Editing an antibody Fv against a helix-turn-helix protein

The target was a DNA-binding helix-turn-helix protein, with this sequence: MDNVKFSLAAARVNAGYTQAEVAKMLHKTPQTIVNWENGRSPIDTANFVFLCELYKVPQSFIFVPSKST
The starting antibody Fv, each chain numbered sequentially from its first residue, was: VH: QVQLVQSGAEVKKPGSSVKVSCKASGYTFTDMIINWVRQAPGQGLEWIGQIRVSDDGTNYNAKFQGRVTITVDKSTTTAYMELSSLRSEDTAVYFCAGFLFGSYGDLLAYWGQGTTVTVSS VL: DIQMTQSPSSLSASVGDRVTITCKASQDIQILLAWYQQKPGKAPKFLIYYAYQLAWGVPDRFSGSGSGTDFTLTISSLQPEDFATYFCQQSSSYPRTFGQGTKLEIK

Predicted starting complex, target first:
């Protein structure tokens, strides 16, 4: 399992969630989830930890997109 | 040990509906995501949709949106897939598959035996 | 929808052979690819997930590799029970989609 990397979006889909469902659970808008997933907004540590627990993947599996390219 | 047992074969007329059941044994049902997949004779596999048992969250393949309803009954540990407005091209074997996610990213899958649905006039 | 294309559509092989089956995704699915084995009249059997992780109880003669769009299932030494149809499946995007299958027949 070393070097296993998912995009944040792929981890959500693999775990069986829609963006709207996740947004509702976090009391956010679906657009906030979209922006985290495409790297337009940084995800804070607390929400990132929550998502990894929700999706049932270790944090090390998730590739978090950078703002810079 | 987890086992999924499906309801028996069905023969249906065009325009009618079918409801296939998928009963889980074991105490892990509420942690499952139940998928429904079909296989037409001599064909590959087609994803119909899924339900997350814990909160009834559903997601359907757009091809079936408006004709399919996936539900669960937690008291009987049974999932259901209902397909309406049946056509001859809906003739297939319908499978339920239960997926369990472990804490370390591991994944377990359990498949029902399949339910043959034949649609003919 | 992500298209999953398998190669070859069928192949013949002998017991003891090394066999390679490929699966190509129409877009980047990272490593969210699973492999299934299906025998006639039976439900699919979960072989591999996350491109290379063996499912519970799967013999280690099965292995998977790849990431992005190109993936491979390898059987290092075919056994009589391995003659079946093999499907890949992606779970990176909705709807979940399957390859058309590769039928592995005894030579």
The structures and binding effects described here are plausible, but all of them were computed and none was measured.

1. The first candidate carried the edit Y104S in the heavy-chain CDR-H3 loop. In the starting template, heavy-chain Y104 sat at the edge of the interface, making only slight contact with target M1, P58 and F61. Predicted affinity rose, and S104 was carried into the template. The serine kept the same light contacts, while light-chain Y52 gained modelled hydrogen bonds to the backbone of target D2 and N3. The large aromatic ring had been doing little here, so a small polar residue probably cost nothing.

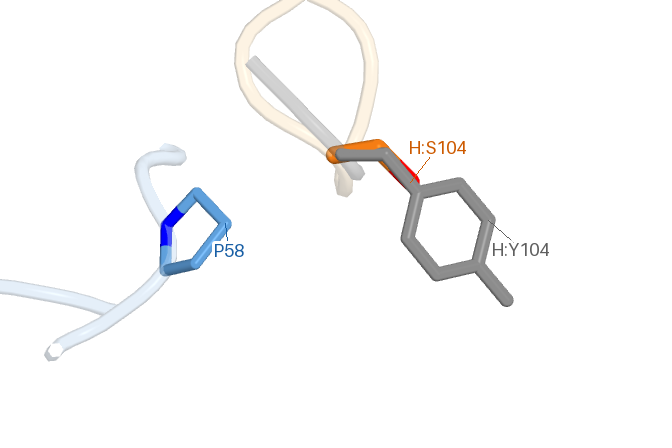
Heavy-chain Y104S, with the old side chain in gray, the new one in orange and target P58 in blue. Here and below, any dashes link polar atoms that lie close in one sampled model; the text follows the consensus of the predictions, so the two can differ.

2. Next came heavy-chain G102S, two positions earlier in CDR-H3. G102 made slight contact with target K56 and, being glycine, had no side chain to offer. This candidate was expected to be a far weaker binder, so the template kept its glycine. S102 had no lasting contact with the target. Over on the light chain, Q30 lost its packing on F6 and its hydrogen bond to the S7 side chain, and Y49 came away from M1. Those losses fit the drop, but the contacts don't show how a serine on the other chain would cause them.

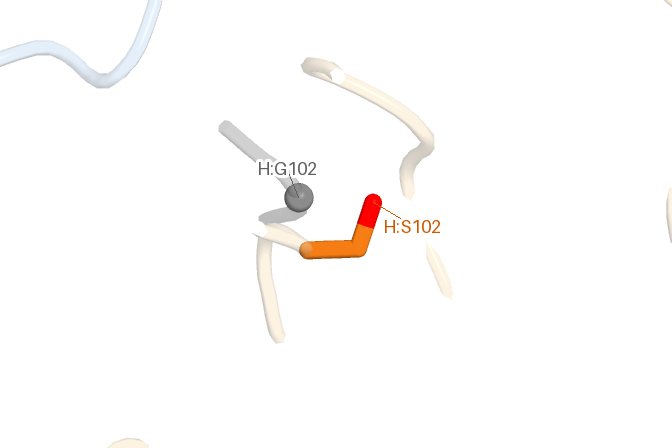
Heavy-chain G102S, with no target residue close enough to be drawn.

3. The edit S91D moved to the light-chain CDR-L3 loop, where S91 lay lightly against target A10, V13 and N14. Predicted affinity fell, and S91 stayed. D91 touched the same three residues, but light-chain Y49 and Y50 both lost their packing on M1, and Y52 lost its hydrogen bond to the D2 backbone. One likely reason is that the aspartate brought a negative charge to a spot where it found no positively charged partner.

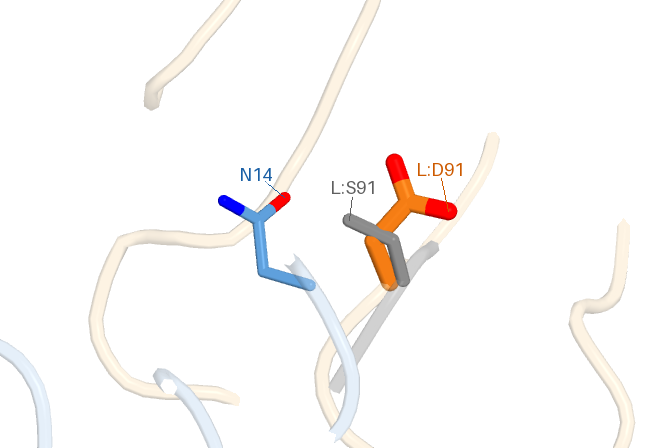
Light-chain S91D beside target N14.

4. Light-chain Q30E was an edit in CDR-L1. Q30 packed on target F6 and hydrogen-bonded to S7, reaching both its backbone and its side chain. The candidate was expected to be a stronger binder, and E30 entered the template. Glutamate, nearly the same size as glutamine, kept both hydrogen bonds and the F6 contact and now packed on S7 as well. The negative charge may suit these polar contacts slightly better.

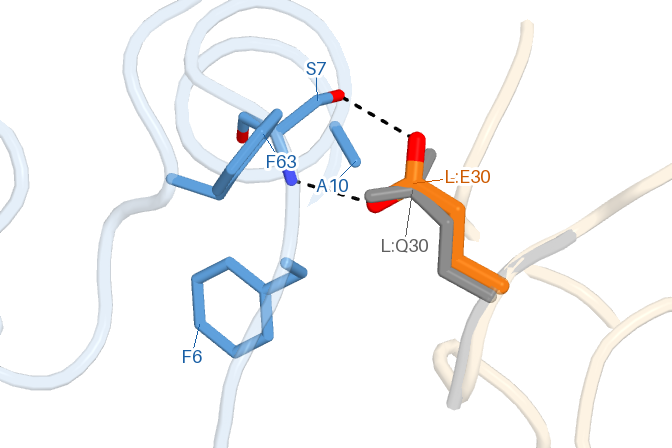
Light-chain Q30E, with target F6, S7, A10 and F63.

5. In the heavy-chain CDR-H1 loop, I33W replaced a mid-sized aliphatic residue with the largest aromatic one. I33 had only brushed target A15 and G16. A steep fall in predicted affinity followed, and the template held on to I33. The model could not place this candidate reliably against the target, so no new contacts can be read from it. Tryptophan's bulk may simply have been too much for the space beside A15 and G16.

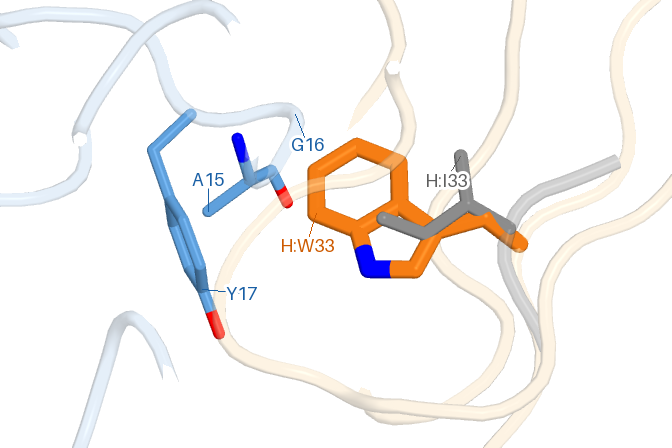
Heavy-chain I33W laid onto the template's pose, with target A15, G16 and Y17.

6. Light-chain E30G returned to the CDR-L1 position that now held glutamate, with its packing on F6 and S7 and its two hydrogen bonds to S7. Expected to be a much weaker binder, the candidate was set aside and E30 remained. G30 kept no more than a faint contact with target K5. Nearby, light-chain Y50 gained a hydrogen bond to N14 but lost its packing on M1 and V4, and Y52 lost its bond to the N3 backbone. Glycine has no side chain, which probably explains why the contacts at position 30 disappeared.

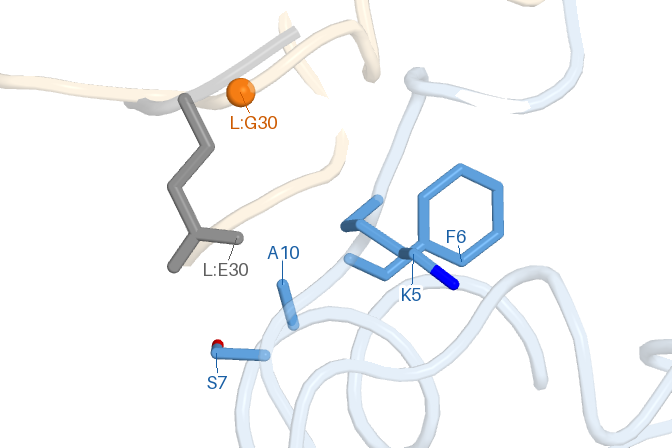
Light-chain E30G, with target K5, F6, S7 and A10.

7. The edit Y49W fell in the light-chain framework, just before CDR-L2, where Y49 packed on target M1. Predicted affinity dropped sharply, so the tyrosine stayed in the template. W49 found no stable contact with the target. Light-chain Y50 picked up a hydrogen bond to N14, while Y52 lost its packing on V4. Tryptophan is aromatic too, so its greater size is the likelier problem.

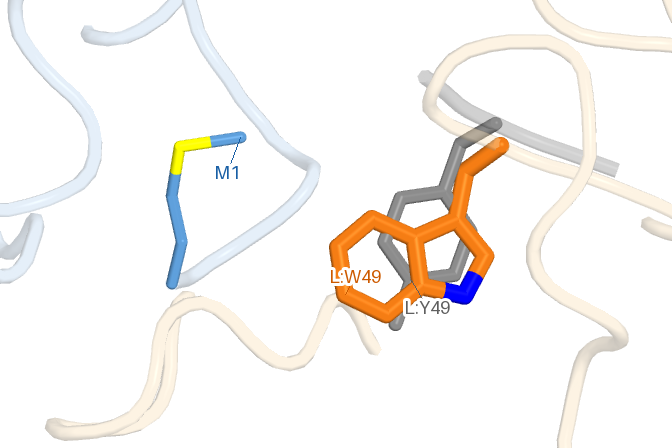
Light-chain Y49W near target M1.

8. Two edits were made together: heavy-chain D31N plus light-chain Y50L. D31, in CDR-H1, made slight contact with target K56; Y50, in CDR-L2, packed on M1, V4 and F6. The pair was expected to bind far more weakly, and neither edit was kept. N31 lost touch with K56, and L50 retained only a light contact with F6. Heavy-chain F101 also lost its packing on N14 and A15, as did light-chain L32 on F6. Leucine has neither tyrosine's ring nor its hydroxyl, which may have mattered, but this candidate alone cannot divide the blame.

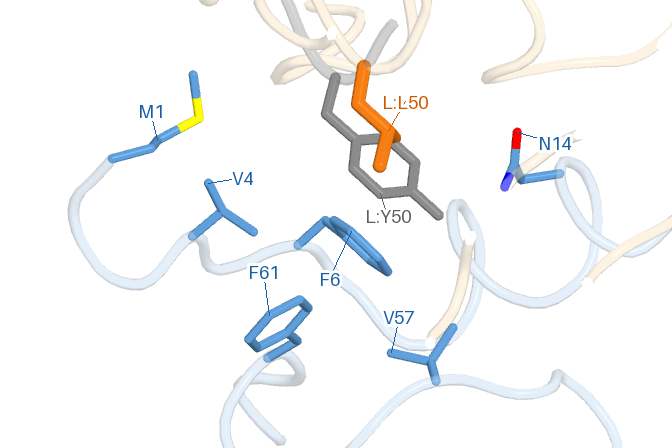
Light-chain Y50L, with target M1, V4, F6, N14, V57 and F61.

9. Another pair followed, both on the light chain: E30D plus Y52R. E30 had its packing and hydrogen bonds at F6 and S7, and Y52, in CDR-L2, packed on V4 and hydrogen-bonded to the backbone of N3 and V4. For this candidate predicted affinity was far lower, and the template was unchanged. The modelled pose was too uncertain to yield contacts. Aspartate is shorter than glutamate, and arginine swaps an aromatic ring for a charged chain; either change could have hurt, and the two were not separated.

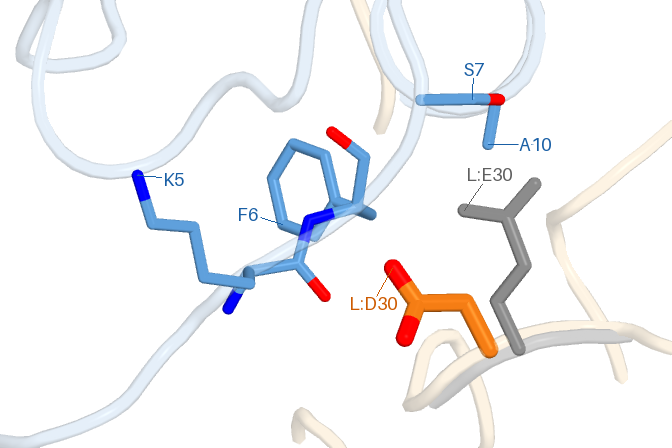
Light-chain E30D laid onto the template's pose, with target K5, F6, S7 and A10.

10. Light-chain Y50M tested position 50 by itself, starting from the same tyrosine packed on target M1, V4 and F6. The candidate was expected to be a much weaker binder, and Y50 was retained. M50 still packed on F6 but no longer on M1 or V4. Its neighbors suffered too: Y52 lost its hydrogen bond to the N3 backbone, and Q53 its packing on M1. Methionine is greasy but not aromatic, so hydrophobicity alone was probably not enough here.

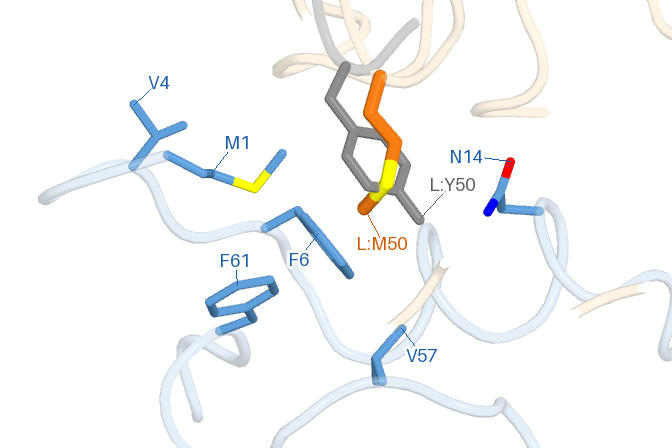
Light-chain Y50M, with target M1, V4, F6, N14, V57 and F61.

11. Heavy-chain D31K reversed the charge at CDR-H1 position 31, where D31 made slight contact with target K56. Predicted affinity was essentially unchanged, and the template kept D31. K31 made no stable contact with the target. Two lysines would be expected to repel each other, but the original contact was so light that there was probably little to lose.

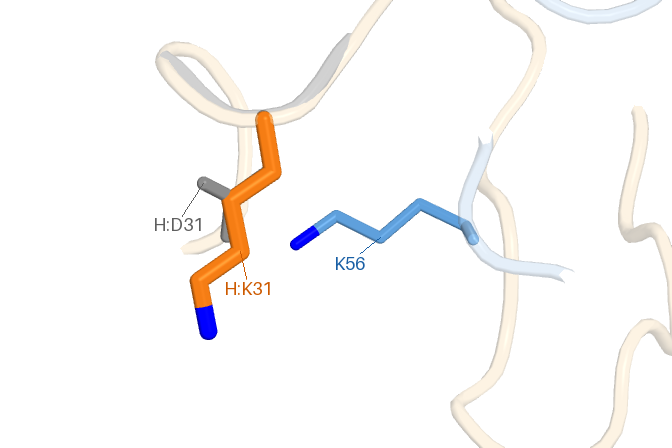
Heavy-chain D31K near target K56.

12. A heavy-chain pair came next: I33L in CDR-H1 plus S103T in CDR-H3. I33 lightly touched target A15 and G16, while S103 had no stable contact. Together they were expected to make a stronger binder, and both joined the template. L33 now packed on G16, and T103 made slight contact with P58. Leucine is the same size as isoleucine but differently branched, which may have let it settle against G16. How much each edit contributed remains unknown.

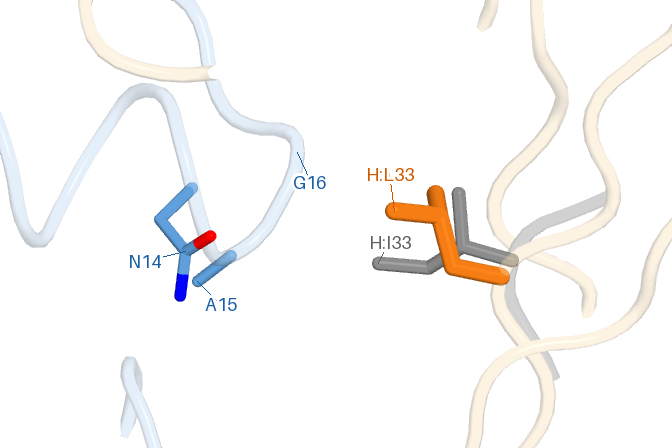
Heavy-chain I33L, with target N14, A15 and G16.

13. Heavy-chain G102S was then tried again, this time on the updated template, where G102 still touched target K56 lightly. This time predicted affinity barely moved, and glycine was kept. S102 held the slight K56 contact, and heavy-chain D31 gained a salt bridge with K56. Light-chain Y50 gained a hydrogen bond to N14 but lost its packing on M1. The same edit had looked very costly before, so its effect seems to depend on the surrounding sequence; the contacts don't explain how.

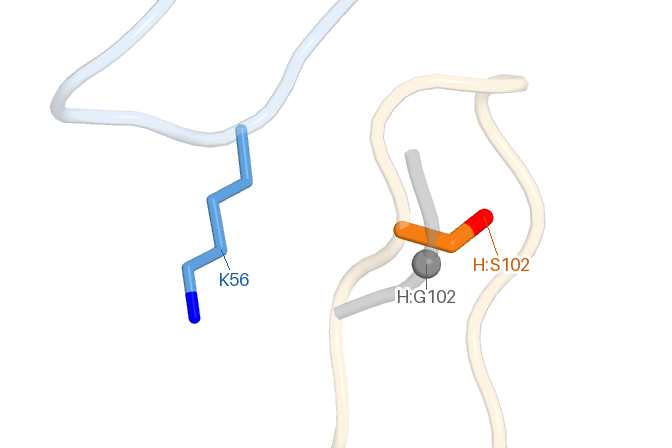
Heavy-chain G102S on the updated template, with target K56.

14. Light-chain S92A removed a hydroxyl from CDR-L3, where S92 sat lightly against target A10 and V13. The prediction showed no real change, and S92 stayed. A92 kept the same faint contacts, which suggests that the hydroxyl was doing little for binding.

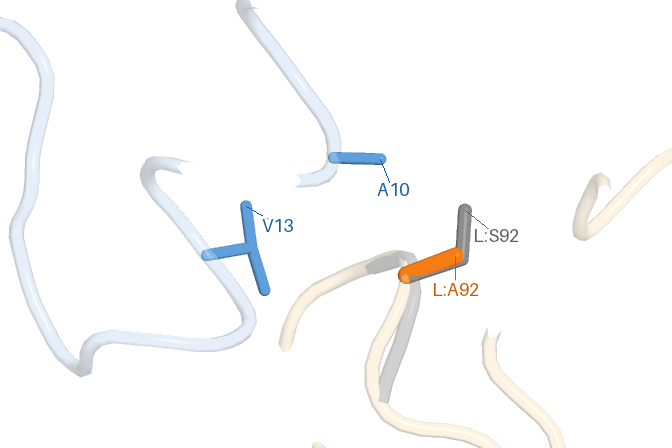
Light-chain S92A, with target A10 and V13.

15. Heavy-chain G105N put a side chain where CDR-H3 had none. G105 lightly touched target M1, K56, P58 and F61. Predicted affinity fell steeply, and the template kept its glycine. N105 actually packed on M1 and F61, and light-chain Y94 gained packing on G16, but Y50 exchanged its M1 packing for a hydrogen bond to N14. A polar side chain pressed against hydrophobic M1 and F61 was probably a poor match.

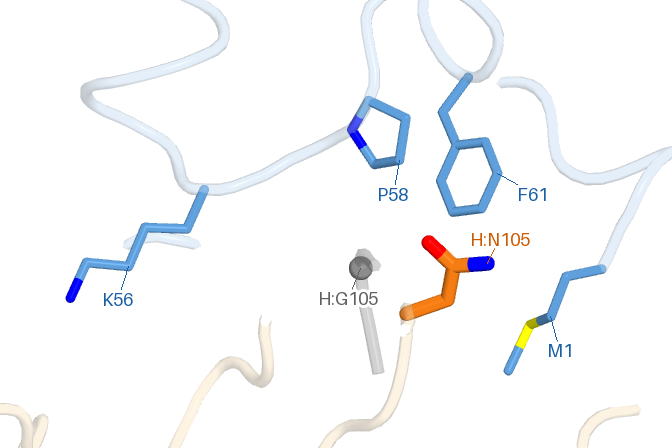
Heavy-chain G105N, with target M1, K56, P58 and F61.

The best design overall was therefore the template from the twelfth candidate, carrying heavy-chain I33L, S103T and Y104S and light-chain Q30E. It is predicted to bind far more strongly than the starting antibody: VH: QVQLVQSGAEVKKPGSSVKVSCKASGYTFTDMLINWVRQAPGQGLEWIGQIRVSDDGTNYNAKFQGRVTITVDKSTTTAYMELSSLRSEDTAVYFCAGFLFGTSGDLLAYWGQGTTVTVSS VL: DIQMTQSPSSLSASVGDRVTITCKASQDIEILLAWYQQKPGKAPKFLIYYAYQLAWGVPDRFSGSGSGTDFTLTISSLQPEDFATYFCQQSSSYPRTFGQGTKLEIK

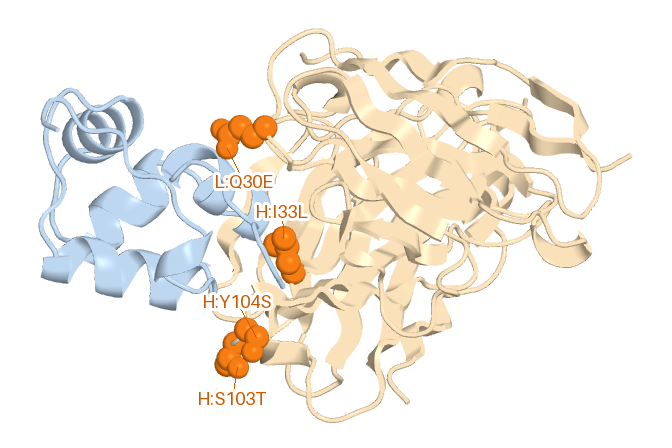
The whole final complex, with the target in pale blue, the binder in pale orange and the side chains that differ from the start as orange spheres.

What does this target seem to want from a binder? The predictions favor a light chain that covers the target's first residues with aromatic side chains. Y50 should stay tyrosine, since methionine alone was costly there and leucine fared badly in a pair. Y49 did not tolerate tryptophan. Y52 appears useful against N3 and V4, though its only edit came with another. At light-chain position 30, a side chain long enough to hydrogen-bond with S7 is favored: glutamate looked best, glutamine next, and glycine poor. Light-chain S91, which hydrogen-bonds to N14, is better left small and uncharged.

On the heavy chain, R52 pairs with E21 and F101 packs on N14, A15 and K56; neither was edited, so their importance is inferred from contacts alone. Position 33 seems to suit a mid-sized aliphatic residue and not tryptophan, although leucine's benefit was never separated from that of S103T. In CDR-H3, serine is favored over tyrosine at 104, and glycine over asparagine at 105. Glycine is also the safer choice at 102.

Heavy-chain D31 and light-chain S92 look more forgiving, at least for the single edits tried. One caution applies throughout: a new contact is not a gain in itself. The hydrogen bond from Y50 to N14 appeared in several candidates that were predicted to be weaker, often as packing on M1 was lost.